# Nanobody mutations against the UngA' carrier domain

The target is the carrier domain of nonribosomal peptide synthetase UngA' from Aspergillus campestris.

Target sequence: APATASEQRLQKLWATVLERETSSISADDSFLRIGGDSIGAIRLAQLAADHGLMLTVATIFKSPTLCDMAQTLKVES

Starting nanobody, numbered sequentially: DVQLQASGGGSVQAGGSLRLSCVASQNLDDFITLGWYRQVPGSQRERVALIVFDLIGYAGSVEGRFTISRDNAKNSIYLQMNNLKPEDSAVYYCRALDTREYWGQGTQVTVSS

Predicted starting complex, target first:
């Protein structure tokens, strides 16, 4: 289960894109291993951008676990 | 359906302060993103300040002068605007976003030299 507030925030976005229950996503899960693909990565980046978060497709591939990706989150300036 | 009612605009001299309010018709925790945007005629609506979950961000031009906040008990989002400048003159819109976006009707802020 996600341990930090950032992981919990990102967990909700992953759940939306992957169409899974939020509770089924663990902090050490990899987006690319639990059903996310390149189309899913584009969708996640778009959803994050819609909400004003900085998250790129490149970041998703470089930091694919929930915990690592969550540490990258910033609100766009 | 979600209703947002913005208020608090007005005219003020440069260096002054205003506080904008936006009342939502439902609990603010229903939304991932809450924010204030502004628009000058002839330009695109620009982001001013956001609350995304519990993360807060500001446009560079207002950072240090404006503060966004929320009061869940009142279903309200606020924008405290200090040290106002003429370039801050615009119609200010509040926004709430989950899967759909909702906008307030806007409130005019006019800052004179």
């Amino acid at each position: 289960a996600p341990a930090t507030a950032s992981e919990q925030r990102l967990q909700k976005l992953w759940a939306t894109v992957l169409e899974r229950e939020t509770s089924s996503i663990s902090a050490d899960d990899s987006f690319l291993r639990i059903g996310g693909d390149s189309i899913g990565a584009i969708r996640l980046a778009q959803l994050a951008a819609d909400h004003g978060l900085m998250l790129t497709v490149a970041t998703i591939f470089k930091s694919p676990t929930l915990c690592d990706m969550a540490q990258t989150l910033k609100v766009e300036s | 359906d979600v209703q947002l009612q913005a208020s608090g605009g007005g005219s003020v001299q440069a260096g002054g302060s205003l506080r904008l309010s936006c009342v939502a018709s439902q609990n603010l925790d229903d939304f991932i993103t809450l924010g204030w945007y502004r628009q000058v005629p002839g330009s695109q609506r620009e982001r001013v300040a956001l609350i995304v979950f519990d993360l807060i961000g500001y446009a560079g031009s207002v950072e240090g002068r404006f503060t966004i906040s929320r009061d869940n008990a009142k279903n309200s989002i606020y924008l405290q605007m200090n040290n106002l400048k003429p370039e801050d003159s615009a119609v200010y819109y509040c926004r709430a976003l989950d899967t759909r976006e909702y906008w307030g009707q806007g409130t005019q802020v006019t800052v004179s030299s």

Every structure and binding effect here is computed, not measured.

## Candidate 1: L97G

Binder L97, in CDR3, rests against target H51. Does L97G reduce binding?

Result: Yes, predicted binding falls sharply, and no reliable pose emerges. Glycine probably removes useful cover over target H51.

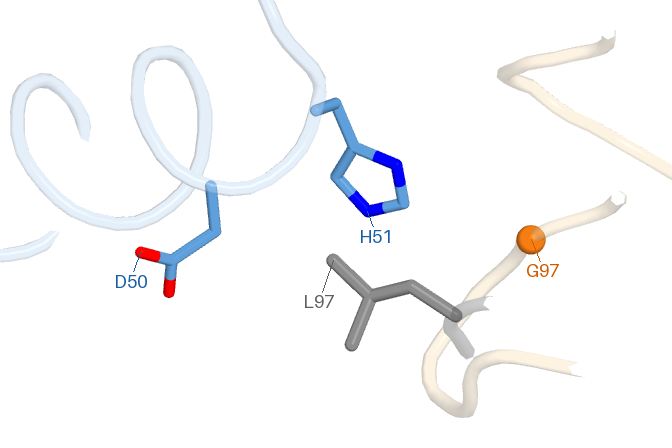
L97G beside target D50 and H51, with the old side chain gray, the new orange and target residues blue. Here and below, any dashes link polar atoms that lie close in one sampled model; the discussion ignores those that don't recur across predictions.

## Candidate 2: I56E

Binder I56, in CDR2, grazes target V75. What's the likely effect of I56E?

Result: Likely a loss in binding. Glutamate makes the same marginal contact, so the contacts leave this unexplained.

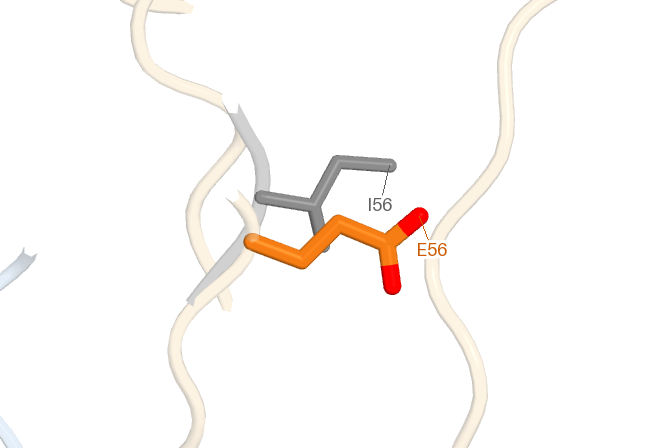
The binder's I56E mutation.

## Candidate 3: I32H

Binder I32, in CDR1, lies against target H51. How does I32H alter the interaction?

Result: The predicted interaction is greatly diminished, with no dependable pose. A polar ring may fit poorly in isoleucine's place.

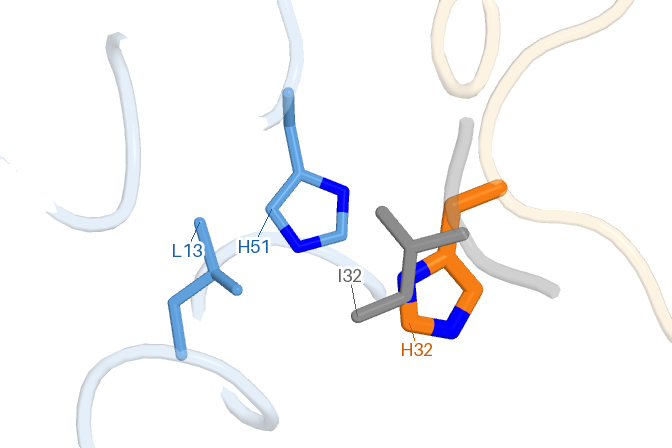
I32H with target L13 and H51.

## Candidate 4: V52F/F53T/L97K

Binder V52 meets target H51, L53 and V75; binder F53 meets target R9 and L13; binder L97 meets target H51. Does V52F/F53T/L97K reduce binding?

Result: No, predicted binding increases, and all three mutations are carried forward. Binder F52 nestles against target S6, R9, L53 and L73. Binder T53 touches target A5 and R9 and hydrogen-bonds to S6, while binder K97 spans target D50 and H51.

Target R9 also gains a salt bridge, a backbone hydrogen bond and packing from binder D29, F31 and I32, respectively. Binder T33 loses its bond to the target H51 backbone, and binder L55 its packing against target V75. Better filling between the target's helices may explain the gain, though no mutation can be credited alone.

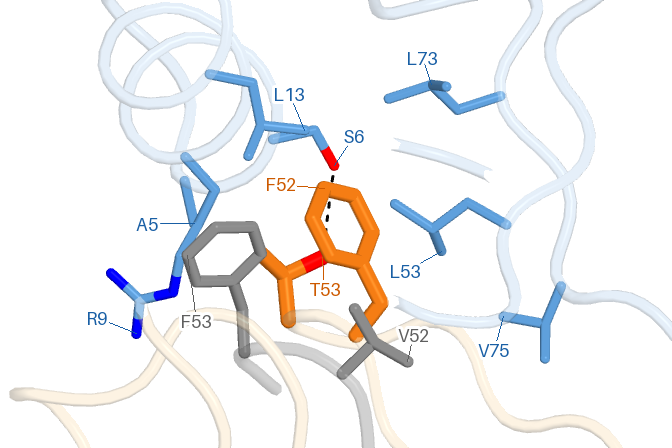
V52F/F53T among target A5, S6, R9, L53 and L73.

## Candidate 5: L50V

Binder L50, in CDR2, contacts target G52 and V75. What's the likely effect of L50V?

Result: Likely a gain in binding, and the mutation is kept. Valine retains the contact with target V75. Binder R47 gains a hydrogen bond to the target backbone at S77, while binder R95 loses one at target H51. The shorter side chain may let the target loop settle more comfortably.

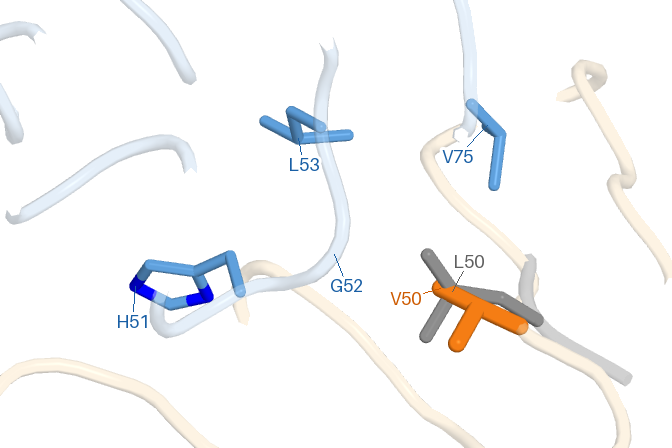
L50V near target G52 and V75.

## Candidate 6: F31L

Binder F31 hydrogen-bonds through its backbone to target R9. How does F31L alter the interaction?

Result: The modelled interaction is diminished. The backbone bond survives, so the contacts offer no explanation.

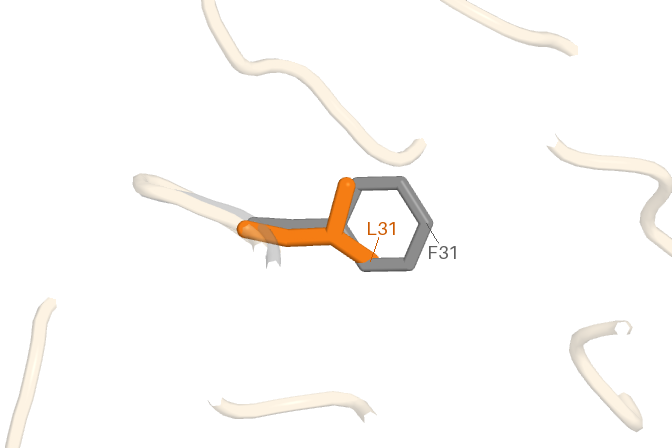
The binder's F31L mutation.

## Candidate 7: T53W/G57I/D98N

Binder T53 sits against target A5, S6 and R9. Binder G57 skims target V75 and E76, and binder D98 skims target H51. Does T53W/G57I/D98N reduce binding?

Result: Yes, the predicted loss is large, and the pose is uncertain. Added bulk at binder position 53 or 57 could crowd the target, but the effects are not separated.

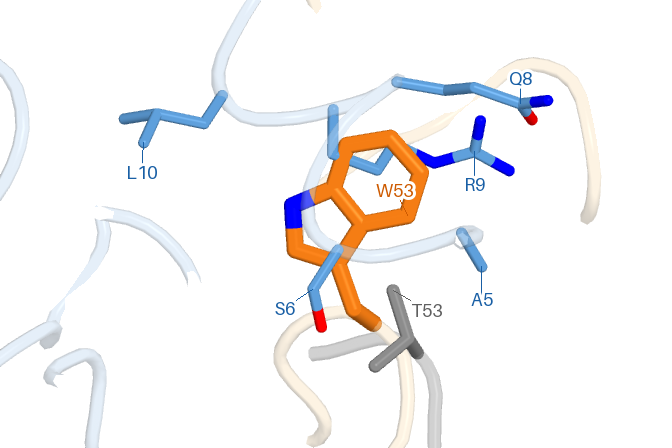
T53W laid onto the earlier design's pose, near target A5, S6 and R9.

## Candidate 8: I32V/T33S/F52V

Binder I32 contacts target R9, K12, L13 and H51. Binder T33 hydrogen-bonds to target H51 and touches it and L53. Binder F52 covers target S6, R9, L53 and L73. What's the likely effect of I32V/T33S/F52V?

Result: Likely a large loss in binding, with no trustworthy pose. Shrinking three central side chains together probably leaves gaps.

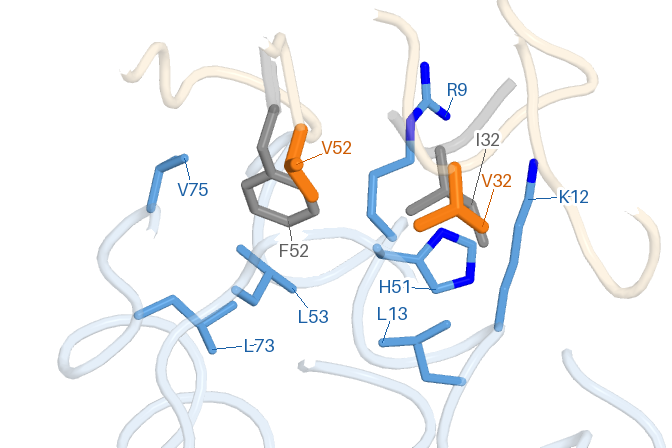
I32V/F52V with target R9, L13, H51, L53 and L73.

## Candidate 9: I32L

Binder I32 lies among target R9, K12, L13 and H51. How does I32L alter the interaction?

Result: The predicted interaction is greatly diminished. Leucine touches the same residues, but binder F52 loses target S6, which now hydrogen-bonds to binder D54. Binder L55 gains packing against target L73. These shifts hardly explain so large a loss; isoleucine's branching near the backbone may be what matters.

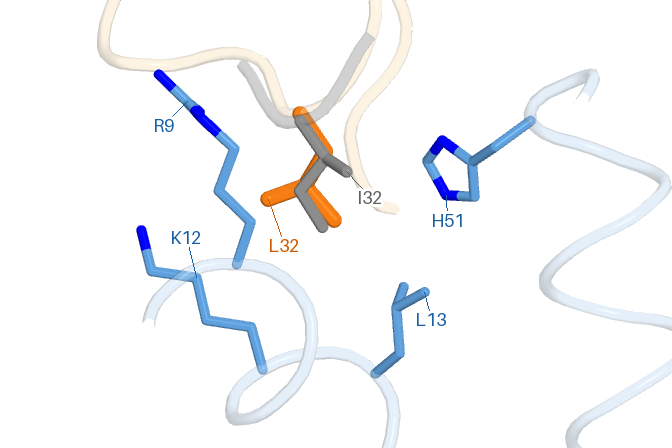
I32L against target R9, K12, L13 and H51.

## Candidate 10: L55Q/T99D

Binder L55 only brushes target L73 and V75, as binder T99 does target T16. Does L55Q/T99D reduce binding?

Result: No, computed binding increases, making this the best design so far. Binder Q55 hydrogen-bonds to the target backbone at L73 and V75, while binder D99 stays peripheral. Pairing an amide with exposed loop backbone is a plausible cause, although neither mutation is tested alone.

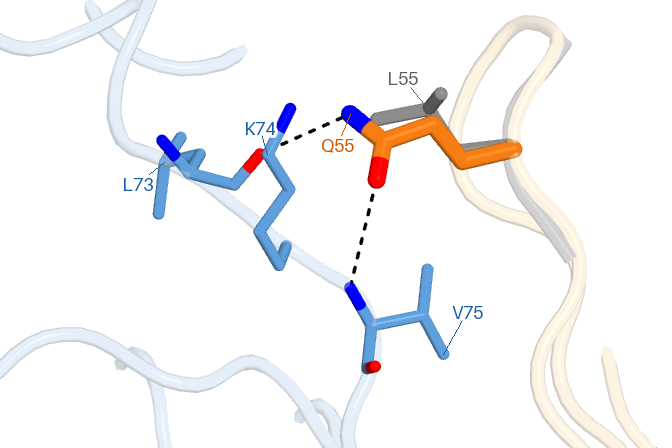
L55Q beside target L73, K74 and V75.

## Candidate 11: Y58F

Binder Y58 lightly touches target E76 and S77. What's the likely effect of Y58F?

Result: Likely no real change, and tyrosine stays. Phenylalanine makes the same faint contacts, suggesting that the hydroxyl contributes little.

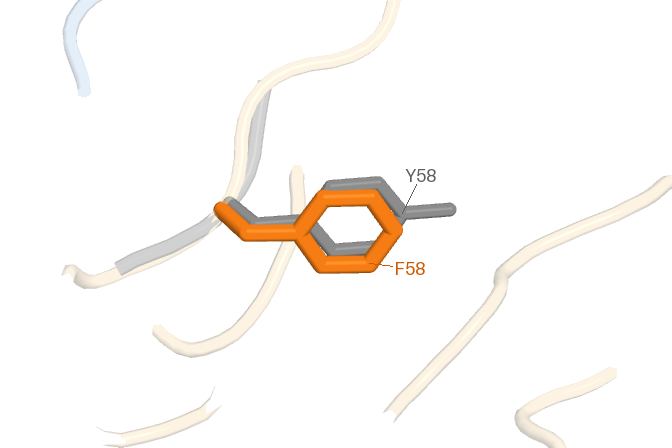
The binder's Y58F mutation.

## Candidate 12: G57H

Binder G57 just reaches target V75 and E76. How does G57H alter the interaction?

Result: The predicted interaction is much weaker, and the binder cannot be placed reliably. There is probably too little room for a ring beside the target's tail.

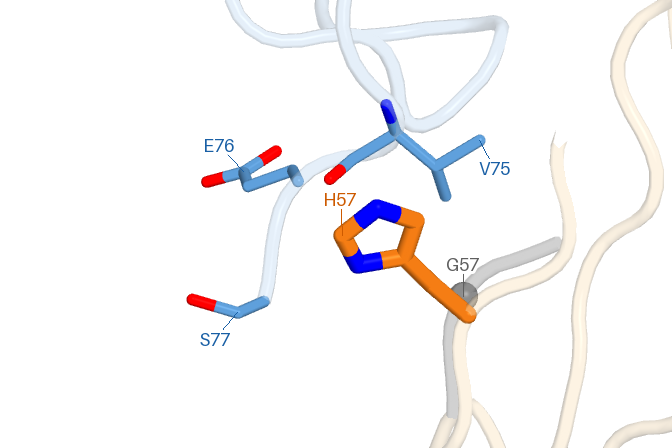
G57H near target V75, E76 and S77.

## Candidate 13: F52S/I56T

Binder F52 presses against target S6, R9, L53 and L73, while binder I56 grazes target V75. Does F52S/I56T reduce binding?

Result: Yes, predicted binding drops steeply, leaving no convincing pose. Losing the ring's packing is a likely cause, though I56T may contribute.

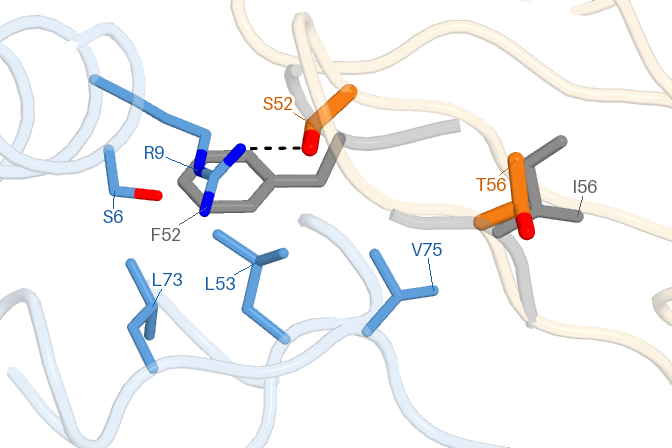
F52S/I56T with target S6, R9, L53, L73 and V75.

## Candidate 14: D29Q/Q55V/D98N

The backbone of binder D29 hydrogen-bonds to target R9. Binder Q55 bonds to the target backbone at L73 and V75, and binder D98 brushes target H51. What's the likely effect of D29Q/Q55V/D98N?

Result: Likely a large loss in binding. Binder Q29 and N98 keep the old contacts, but V55 loses the hydrogen bonds. Target R9 trades packing with binder I32 for binder T53 and lies near binder R70. Lost bonds and repulsion between the arginines may both matter.

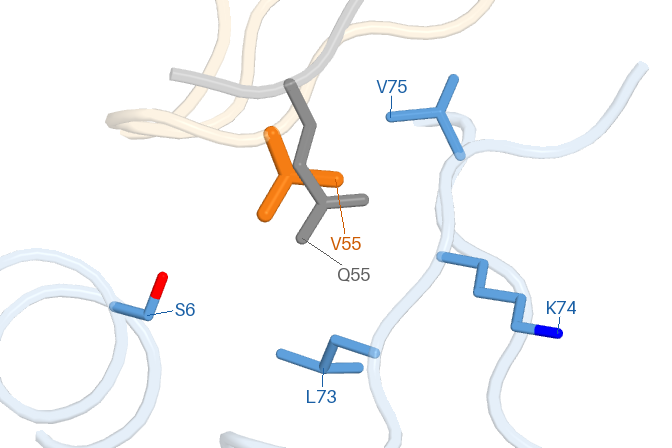
Q55V near target S6, L73, K74 and V75.

## Candidate 15: G57L/K97M

Binder G57 skims target V75 and E76, and binder K97 lies along target D50 and H51. How does G57L/K97M alter the interaction?

Result: The computed interaction is greatly diminished. Binder L57 packs against target V75 and S77, and binder M97 keeps lysine's contacts. Binder R47 exchanges its salt bridge to target E76 for a hydrogen bond to that residue's backbone. This exchange, or losing positive charge near target D50, may outweigh the added packing.

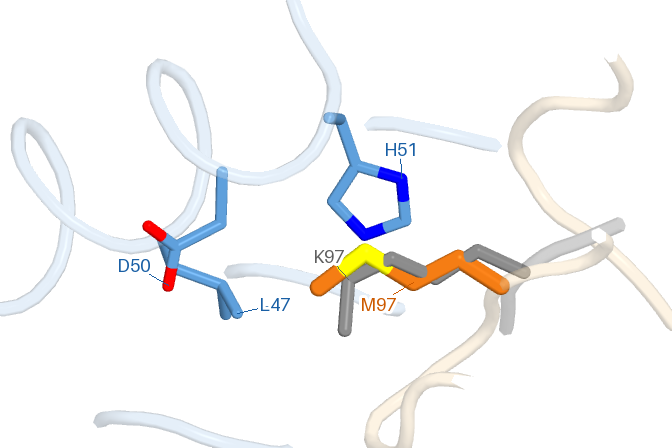
K97M with target L47, D50 and H51.

## Candidate 16: D29N/T33M/D99Q

Binder D29 bonds through its backbone to target R9. Binder T33 hydrogen-bonds to target H51 and rests against it and L53, while binder D99 grazes target T16. Does D29N/T33M/D99Q reduce binding?

Result: Yes, a large loss is predicted, without a reliable pose. Methionine is longer than threonine and lacks its hydroxyl, which may spoil the fit. Removing two negative charges could also hurt.

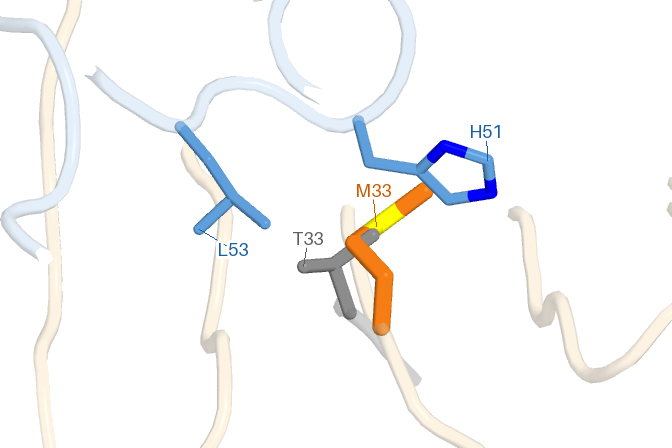
T33M beside target H51 and L53.

## Candidate 17: I32V/F52I

Binder I32 meets target R9, K12, L13 and H51, and binder F52 meets target S6, R9, L53 and L73. What's the likely effect of I32V/F52I?

Result: Likely a large loss in binding, with the pose unresolved. Both replacements are hydrophobic, suggesting that size and shape matter at one or both positions.

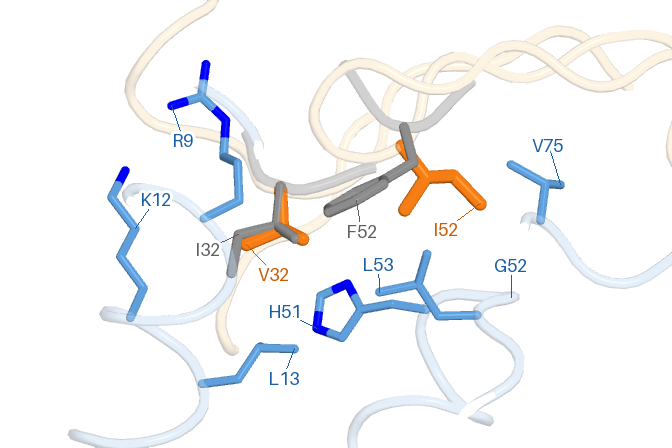
I32V/F52I among target R9, K12, L13, H51 and L53.

## What the target wants from a binder

The best design overall is candidate 10, which carries L50V/V52F/F53T/L55Q/L97K/T99D. It has a confidently modelled interface and is predicted to bind far better than the start.

Final sequence: DVQLQASGGGSVQAGGSLRLSCVASQNLDDFITLGWYRQVPGSQRERVAVIFTDQIGYAGSVEGRFTISRDNAKNSIYLQMNNLKPEDSAVYYCRAKDDREYWGQGTQVTVSS

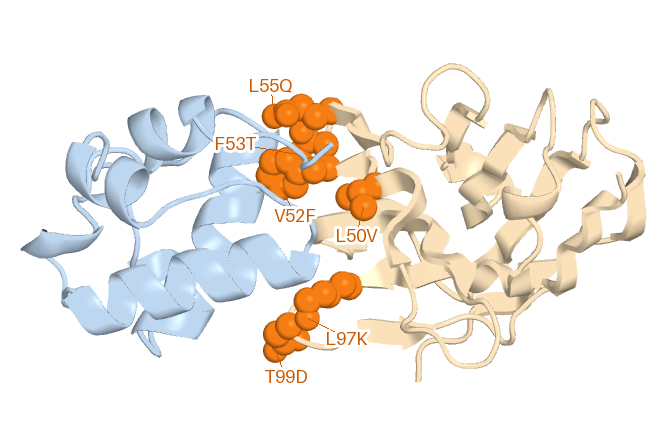
The final complex, with the target pale blue, the binder pale orange and mutated side chains as orange spheres.

The predictions favor a closely fitted core of binder I32, T33 and F52: a beta-branched hydrophobe, a small hydrogen-bonding residue and an aromatic ring. Together they cover target R9, L13, H51, L53 and L73.

Along the target's tail, they favor compact binder V50 against target V75, an amide at binder position 55 for the exposed backbone, and positive framework R47 opposite target E76. Small, polar binder T53 appears to suit target A5, and long, positive binder K97 target D50 and H51. Support for binder T33, F52, T53, Q55 and K97 comes from combined mutations, and for R47 only from contacts.

On the binder, the predictions argue against reshaping I32, shrinking the core, adding bulk at G57 or removing the side chain at 97. They also favor keeping F31 and I56, although those side chains make little contact with the target.